Scientist: The target is a DUF2917 domain-containing protein from Rhizobacter sp., possibly just one domain of it: MRLTSAPQTAHLQRNQTFNLRARKGQRVEVRTGQVWITQDGDPRDVILDANQCFTLDRSGHALVSALEDASFVLRDAAEVAKAAAVARRTLGGALAPSCAY

The starting binder is this nanobody: QVQLQESGGGLVQAGGSLRLSCAASGRGFSDYLMGWFRQAPGKEREFVATVFSSGSRAVYADFVKGRFTLSRDNAKNMVYLQMNSLKPEDTAVYYCGAIEYYGNVQRDENYDYWGQGTQVTVSS

Backbone model:
């Protein structure tokens, strides 16, 4: 199954859970609502509100669970790297976070 | 490709327990999320539970309310659903499924492989 090069928004009702076949370096960017992210084999729980993001640091499966009605975008690693490079050049090395950690 | 075969269904009285098993054959078992769905006559197939590839986290439907426990043994290519405190409304055919890629785990359309099902009947 091929991932698209353009991000697509996933929508979840409260208490729904979305499985990702994750690749290291991909980023989950929350658009609306609040989600709980767990990576397979990782004991950390990551809670994201709207406009927050998390970069996956493991390959395998990850679950995105909606704590309220939510939406998120999955960006691939190349897209994340390209956006970071553009931001550094445009802002002279300052971070321009569209997402908070 | 993975092939799935359920077992362990049967007739049990309300309040009783059953343990369902799902045997997987083929390659890549440890790369899949494994789950259970159930279907009662005249009803749509409904989500019961799914478990991470490593077994580290399971997601349960609200109606489970702690009565069922989902586990897996990757060395034996087995998935187990321990069902306790069974109720007549738990009567259904239980299906083991596997998800390889992405999608809402509560939707059966996102599961790539299925077993043939095992009947569970809970008498009142």
């Amino acid at each position: 199954m091929r991932l698209t090069s353009a991000p697509q928004t996933a929508h979840l009702q409260r208490n729904q859970t979305f499985n990702l076949r994750a690749r290291k370096g991909q980023r989950v960017e929350v658009r609306t609502g609040q989600v709980w992210i767990t990576q397979d084999g990782d004991p950390r729980d990551v809670i994201l509100d709207a406009n927050q993001c998390f970069t996956l640091d493991r390959s395998g499966h990850a679950l995105v669970s909606a704590l309220e009605d939510a939406s998120f975008v999955l960006r691939d690693a190349a897209e994340v790297a390209k956006a970071a490079a553009v931001a550094r050049r445009t802002l002279g090395g300052a971070l321009a976070p569209s997402c908070a950690y | 490709q993975v092939q799935l075969q359920e077992s362990g269904g049967g007739l049990v009285q309300a309040g009783g327990s059953l343990r369902l098993s799902c045997a997987a054959s083929g390659r890549g078992f440890s790369d899949y999320l494994m789950g259970w769905f159930r279907q009662a006559p005249g009803k749509e197939r409904e989500f019961v539970a799914t478990v991470f590839s490593s077994g580290s986290r399971a997601v349960y439907a609200d109606f489970v309310k702690g009565r069922f426990t989902l586990s897996r043994d990757n060395a034996k290519n087995m998935v187990y659903l321990q069902m306790n405190s069974l109720k007549p409304e738990d009567t259904a055919v239980y299906y083991c499924g596997a998800i390889e890629y992405y999608g809402n785990v509560q939707r059966d359309e996102n599961y790539d492989y299925w077993g043939q099902g095992t009947q569970v009947t809970v008498s009142s």

Where does it sit?

Colleague: All the structures and outcomes here are computed predictions, not measurements. Numbering runs sequentially along each chain, with no antibody scheme. The binder's CDR3 pairs backbone to backbone with the target's strand at Thr17 and Asn19. CDR2 covers the target's Trp36, Thr38 and Leu63 and hydrogen-bonds to its loop at Asp40 and Gly41. CDR1 touches the target's Asn19 and His61.

Scientist: Take that as the current lead. Is Asp31Ser with Gly103Arg positive, negative or null for affinity?

Colleague: Strongly negative, by prediction. The mutant has no reliable pose. In the lead, the backbone of CDR1's Asp31 bonds to the target's His61, and CDR3's Gly103 pairs with the target's Asn19. Arginine may crowd that pairing, but either substitution could be responsible.

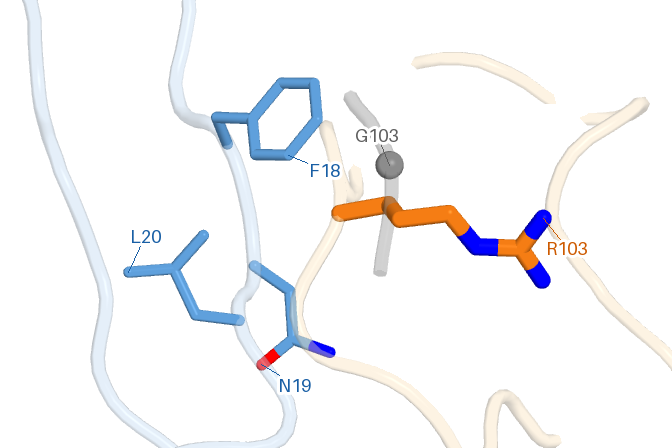
Gly103Arg is laid onto the earlier pose beside target residues Phe18, Asn19 and Leu20, with the old side chain gray, the new one orange and the target's residues blue. Each close-up shows one of several predicted models, with close polar atoms joined by dashes; the text counts only contacts that most of the models share.

Scientist: Does Tyr102Arg make a better binder?

Colleague: No, it's predicted to be about the same. In CDR3, Tyr102 lies against the target's Leu3, Phe18 and Leu20. Arginine keeps the latter two, probably through its long hydrocarbon stem, while the binder's Glu100 loses its backbone bond to the target's Arg21.

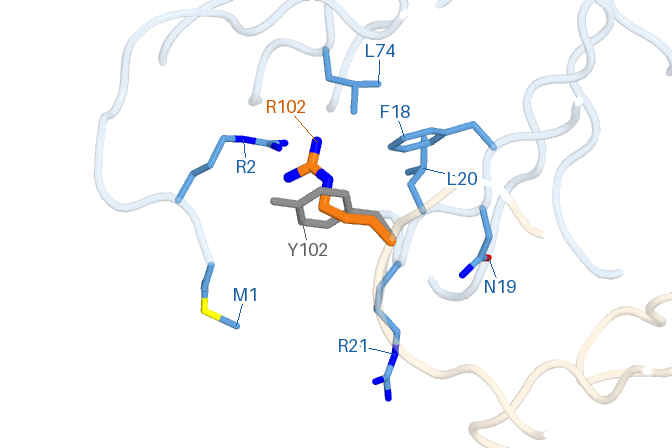
Tyr102Arg is shown with target residues including Phe18, Leu20 and Arg21.

Scientist: Is Tyr102Phe predicted to bind more strongly?

Colleague: No, it appears comparable. The ring now rests on the target's Leu20 and Arg21, leaving Leu3 and Phe18, and the same Glu100 bond goes. The tyrosine hydroxyl seems dispensable.

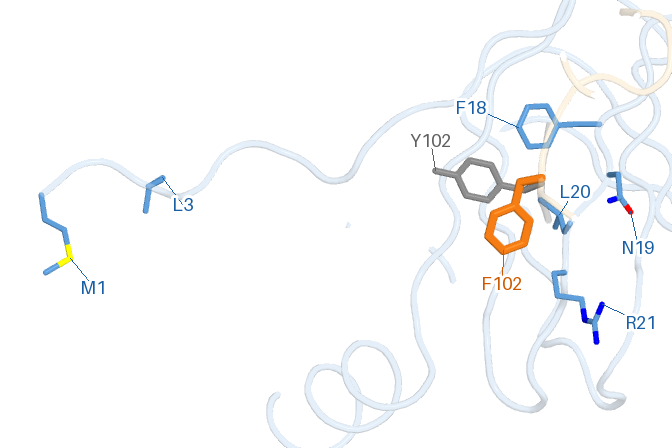
Tyr102Phe is shown with target residues including Leu3, Phe18, Leu20 and Arg21.

Scientist: Evaluate Phe52Tyr with Tyr101Arg: better, worse or equivalent?

Colleague: A much worse binder in the model, with no dependable placement. CDR2's Phe52 nestles among the target's Thr38 to Asp40 and His61 to Leu63, where an added hydroxyl may not fit. But CDR3's Tyr101, whose backbone bonds to the target's Asn19, changes too.

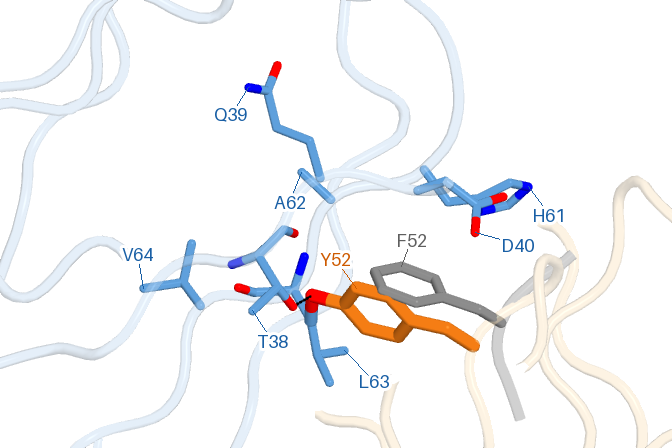
Phe52Tyr is shown with target residues Thr38 to Asp40 and His61 to Val64.

Scientist: How would you rate Glu100Ser with Gly103Glu?

Colleague: Most likely very negative for affinity, and the model cannot settle on a complex. Both CDR3 residues hold the target's strand through their backbones, Glu100 at Arg21 and Gly103 at Asn19. New side chains could disturb the loop shape those bonds need.

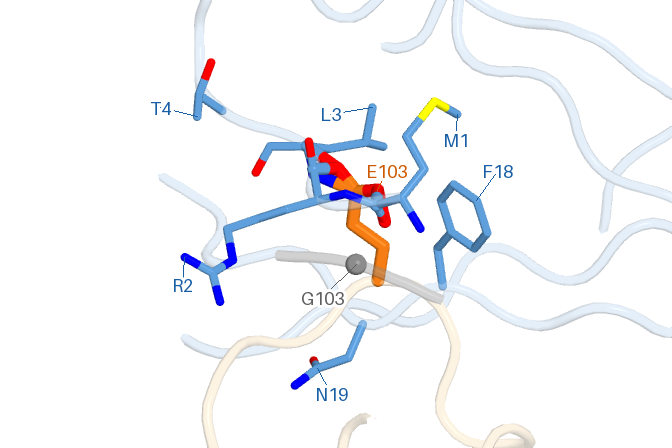
Gly103Glu is shown with target residues including Phe18 and Asn19.

Scientist: Does Phe52Tyr with Asn104Pro improve the binder?

Colleague: No, it's predicted to be far worse, with no trustworthy pose. Proline cannot make the hydrogen bond from CDR3's Asn104 to the target's Gln16, and it constrains the backbone. Phe52Tyr is suspect again, though it never appears alone.

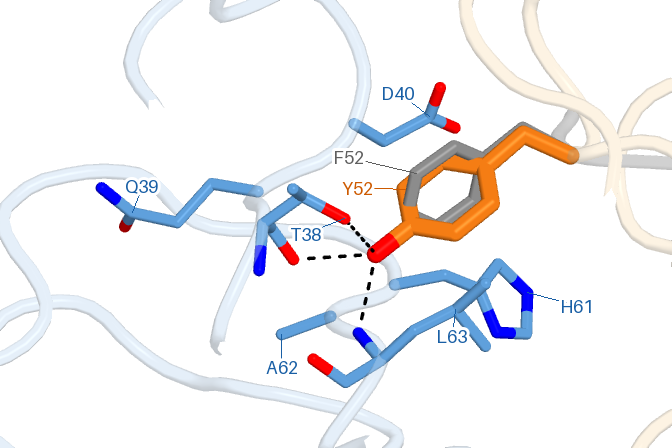
Phe52Tyr is shown with target residues Thr38 to Asp40 and His61 to Leu63.

Scientist: Is Ser53Asp with Glu100Ala expected to bind more strongly?

Colleague: No, it appears to bind more weakly. The backbone of CDR2's Ser53 bonds to the target's Asp40. Aspartate touches the target's His61 but puts a negative charge near Asp40, which probably repels it. The binder also loses the bonds from position 100 to the target's Arg21 and from Asn104 to its Gln16.

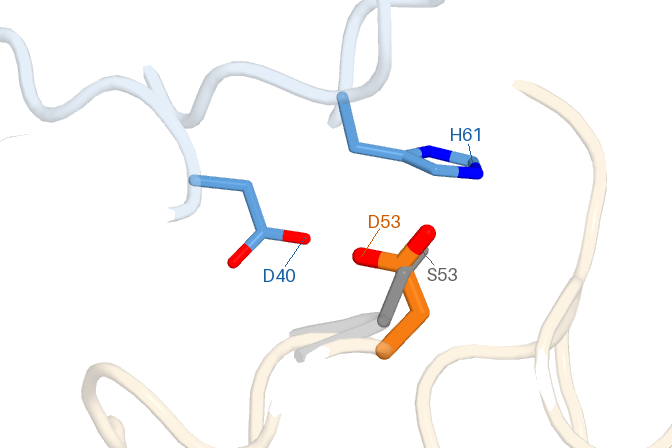
Ser53Asp is shown with target residues Asp40 and His61.

Scientist: Leu33Thr with Arg57Thr: better, worse or equivalent?

Colleague: Much worse, as modelled, with no credible pose. CDR1's Leu33 rests on the target's Asn19 and His61. CDR2's Arg57 lies across the target's Trp36, Thr38 and Leu63, and hydrogen-bonds to Thr38 and Ser65. Threonine may be too short for either job.

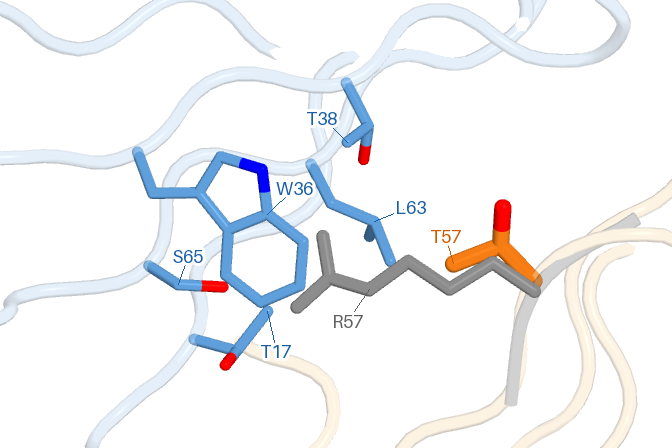
Arg57Thr is laid onto the earlier pose beside target residues including Trp36, Thr38, Leu63 and Ser65.

Scientist: Rate Phe52Met for affinity.

Colleague: Positive, by prediction, so it becomes the current lead. Methionine keeps the ring's contacts with the target's Asp40, His61, Ala62 and Leu63 but gives up Thr38 and Gln39. Fewer contacts don't explain a gain, though a flexible nonpolar chain may fit with less strain.

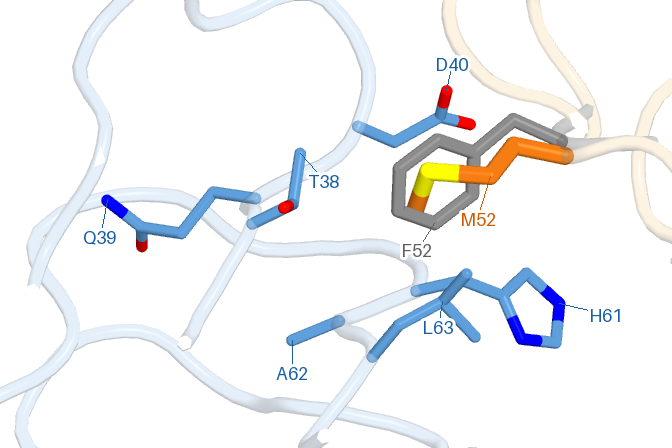
Phe52Met is shown with target residues Thr38 to Asp40 and His61 to Leu63.

Scientist: Does Asp31Glu with Gly103Tyr make a better binder?

Colleague: No, a far worse one in the prediction, with no reliable pose. These positions supply the backbone bonds to the target's His61 and Asn19. Glutamate is a conservative change, so I suspect the bulky ring replacing glycine, without proof.

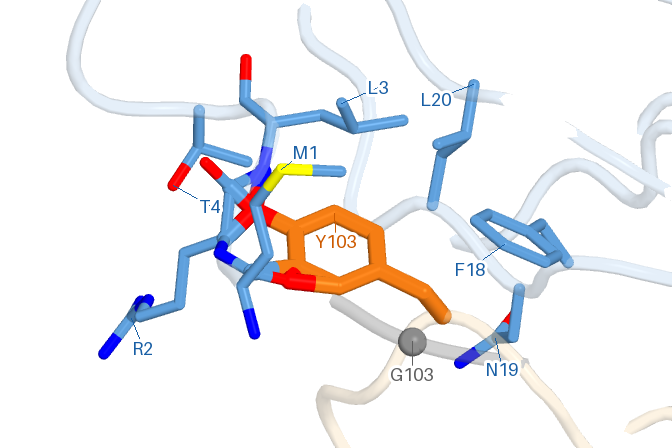
Gly103Tyr is shown with target residues including Phe18, Asn19 and Leu20.

Scientist: Is Gln106Asn predicted to bind more strongly?

Colleague: No, it appears comparable. The shorter CDR3 amide still touches the target's Gln16 and bonds to its Thr17 backbone, but no longer reaches its Asn15. The binder's Tyr60 and Asp62 bond to Asn15 instead, while its Ser56 lets go of the target's Asp40 and Gly41. These shifts may cancel.

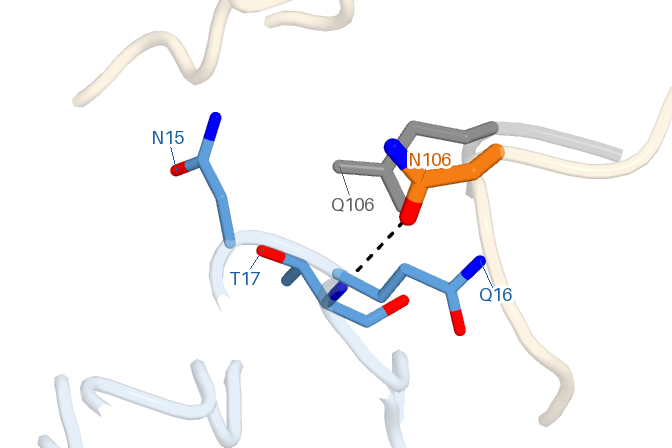
Gln106Asn is shown with target residues Asn15, Gln16 and Thr17.

Scientist: How do you evaluate Ser53Ala?

Colleague: Equivalent, in the model. In the current lead, Ser53 only grazes the target's Asp40 and His61. Alanine bonds to Asp40 through its backbone, while the binder's Ser56 loses its bond to the target's Gly41. The hydroxyl at 53 seems to add little.

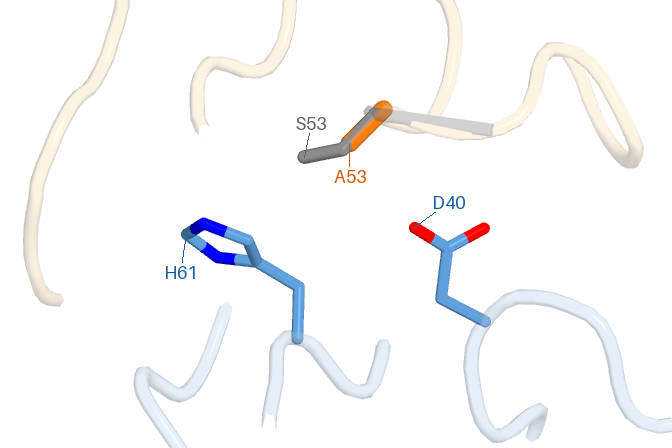
Ser53Ala is shown with target residues Asp40 and His61.

Scientist: Is Leu33Ala positive, negative or null?

Colleague: Strongly negative for predicted affinity. Alanine loses leucine's contact with the target's His61 and hardly reaches its Asn19, probably leaving a gap. The binder's Ser56 also loses its bonds to the target loop. A new salt bridge from the binder's Asp31 to the target's Arg21 doesn't compensate.

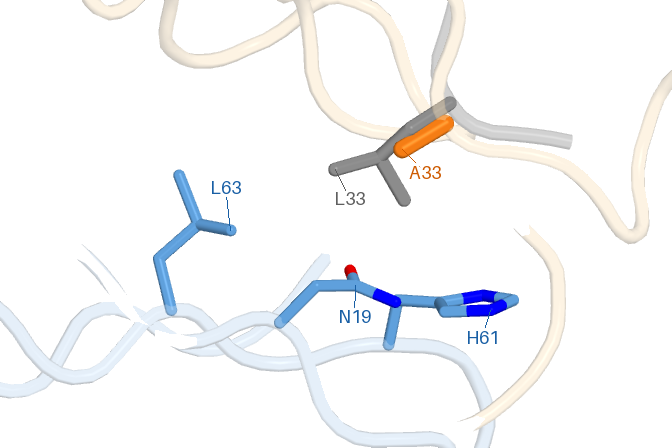
Leu33Ala is shown with target residues Asn19, His61 and Leu63.

Scientist: Does Glu100Ser with Gly103Pro improve binding?

Colleague: No, it's predicted to be worse. Proline keeps the pairing with the target's Asn19 and touches its Phe18, so glycine isn't essential for that bond. However, position 100 shifts its backbone bond from the target's Arg21 to Asn19, and the binder's Tyr101 loses its own bond to Asn19. That rearrangement may be the cost.

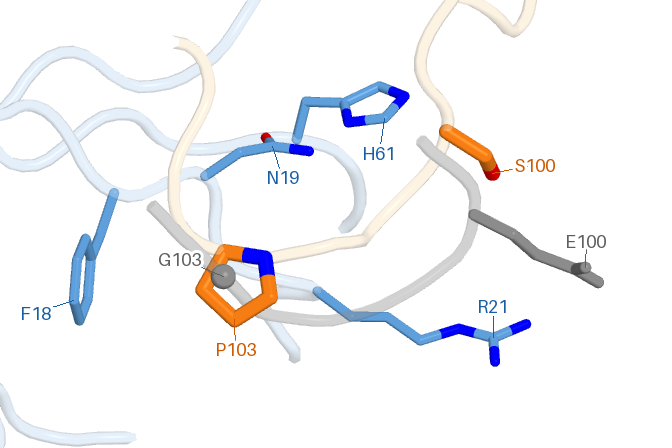
Gly103Pro and Glu100Ser are shown with target residues Phe18, Asn19, Arg21 and His61.

Scientist: Is Arg57Ser with Gly103Tyr expected to bind more strongly?

Colleague: No, it appears to bind far more weakly, and its placement is uncertain. Serine is unlikely to span the target's Trp36, Leu63 and Ser65 as arginine does, and tyrosine may crowd the pairing with its Asn19. Their effects can't be separated.

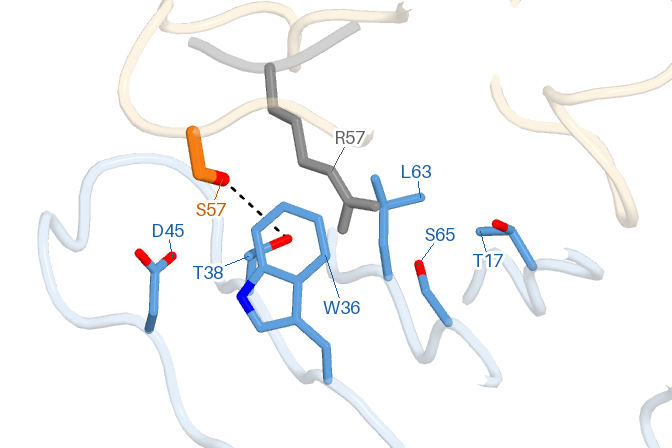
Arg57Ser is shown with target residues including Trp36, Thr38, Leu63 and Ser65.

Scientist: Met52Ile with Ser54Val: better, worse or equivalent?

Colleague: A worse binder, by prediction. Branched isoleucine keeps the target's Asp40 and Leu63 but loses its His61 and Ala62. Next door in CDR2, valine keeps the backbone bond to Asp40 but replaces serine's hydroxyl bond with a nonpolar contact. Either loss could matter.

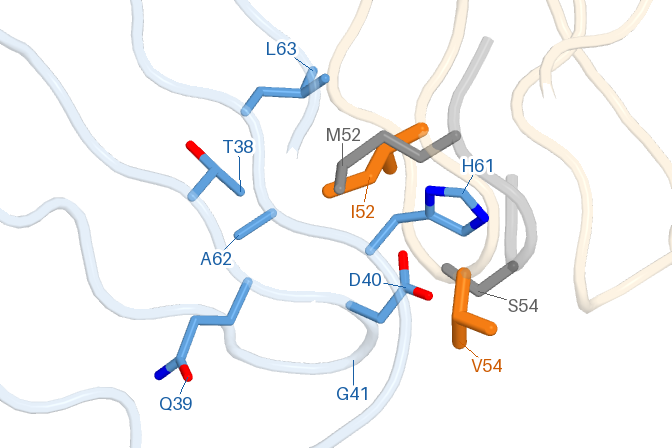
Met52Ile and Ser54Val are shown with target residues including Asp40, His61, Ala62 and Leu63.

Scientist: How would you rate Leu33Phe with Asn104Tyr?

Colleague: Most likely negative for affinity. Phenylalanine keeps leucine's contacts and adds the target's Leu63. Tyrosine trades the bond to the target's Gln16 for one to its His11 backbone, and leans on His11, Leu12 and Phe18. Those gains don't explain the decline, but the binder's Ser56, Val59 and Tyr102 lose contacts, suggesting a shifted fit.

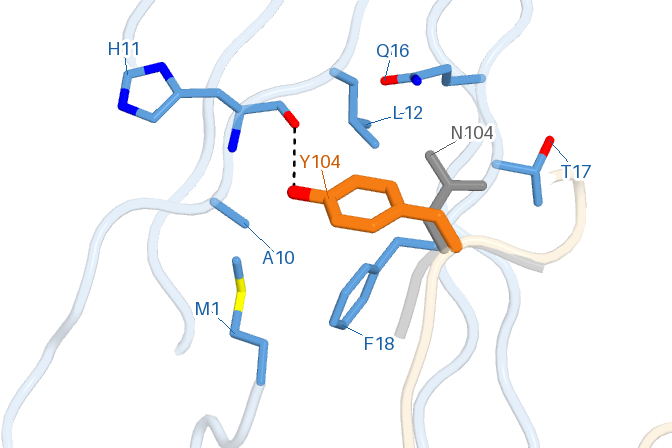
Asn104Tyr is shown with target residues including His11, Leu12, Gln16 and Phe18.

Scientist: Does Tyr102Ala with Asn104Tyr make a better binder?

Colleague: Yes, the model says it does, and this becomes the current lead. In the previous lead, Tyr102 spreads over a patch including the target's Phe18, Leu20 and Arg21, whereas alanine touches only Phe18. Tyr104 again exchanges the Gln16 bond for the target's His11 backbone, and covers its Met1, Leu12 and Phe18. Shrinking one residue may make room for the other, but neither substitution appears alone.

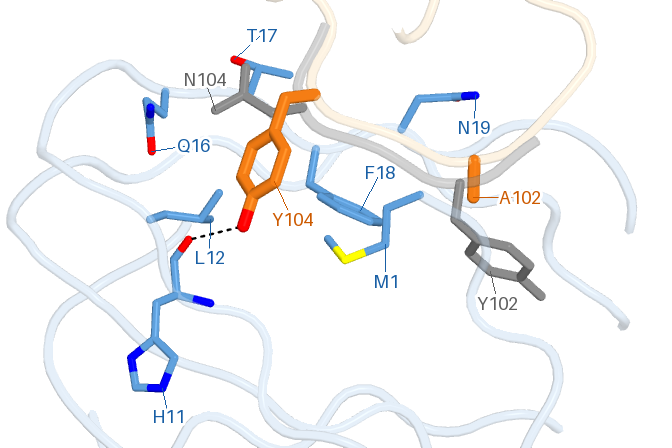
Tyr102Ala and Asn104Tyr are shown with target residues including Met1, His11, Leu12, Gln16 and Phe18.

Scientist: Is Ser56Thr with Ile99Leu predicted to bind more strongly?

Colleague: Yes, it appears to, and both substitutions are kept. CDR2's Ser56 now only brushes the target loop, whereas threonine hydrogen-bonds to the target's Gly41 backbone. In CDR3, Ile99 scarcely meets the target's Asn19, while leucine sits against it. Both seem to tighten loose spots, so they share the credit.

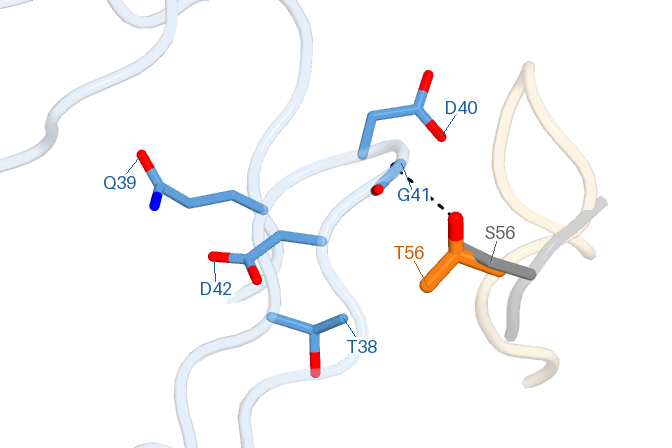
Ser56Thr is shown with target residues Thr38 to Asp42.

Scientist: Which design is best overall?

Colleague: That one, carrying Phe52Met, Ser56Thr, Ile99Leu, Tyr102Ala and Asn104Tyr. It is predicted to bind far better than the start, with a confidently modelled interface. Its sequence is: QVQLQESGGGLVQAGGSLRLSCAASGRGFSDYLMGWFRQAPGKEREFVATVMSSGTRAVYADFVKGRFTLSRDNAKNMVYLQMNSLKPEDTAVYYCGALEYAGYVQRDENYDYWGQGTQVTVSS

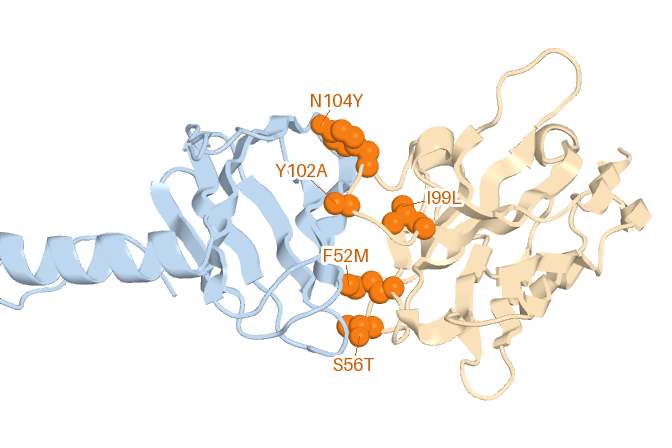
The whole final complex is shown with the target pale blue, the binder pale orange and the side chains that differ from the start as orange spheres.

Scientist: So what does this target want from a binder?

Colleague: The predictions favor a CDR3 that pairs with the target's Thr17 and Asn19 through the binder's Val105 and Gly103, supported by backbone bonds from Glu100 and Tyr101. They favor leucine at binder positions 33 and 99 against the target's Asn19, and flexible methionine at 52 against its His61 to Leu63. The binder's long Arg57 covers the target's Trp36 and Thr38, while small hydroxyl side chains at 54 and 56 suit the target's Asp40 and Gly41. Binder position 102 is tolerant, and alanine there works with tyrosine at 104, which reaches the target's His11, Leu12 and Phe18.

The clearest thing to avoid is shrinking the binder's Leu33 to alanine. The predictions also disfavor large side chains at 103, short ones at 57, tyrosine at 52 and a negative charge beside the target's Asp40, though those warnings all rest on paired substitutions.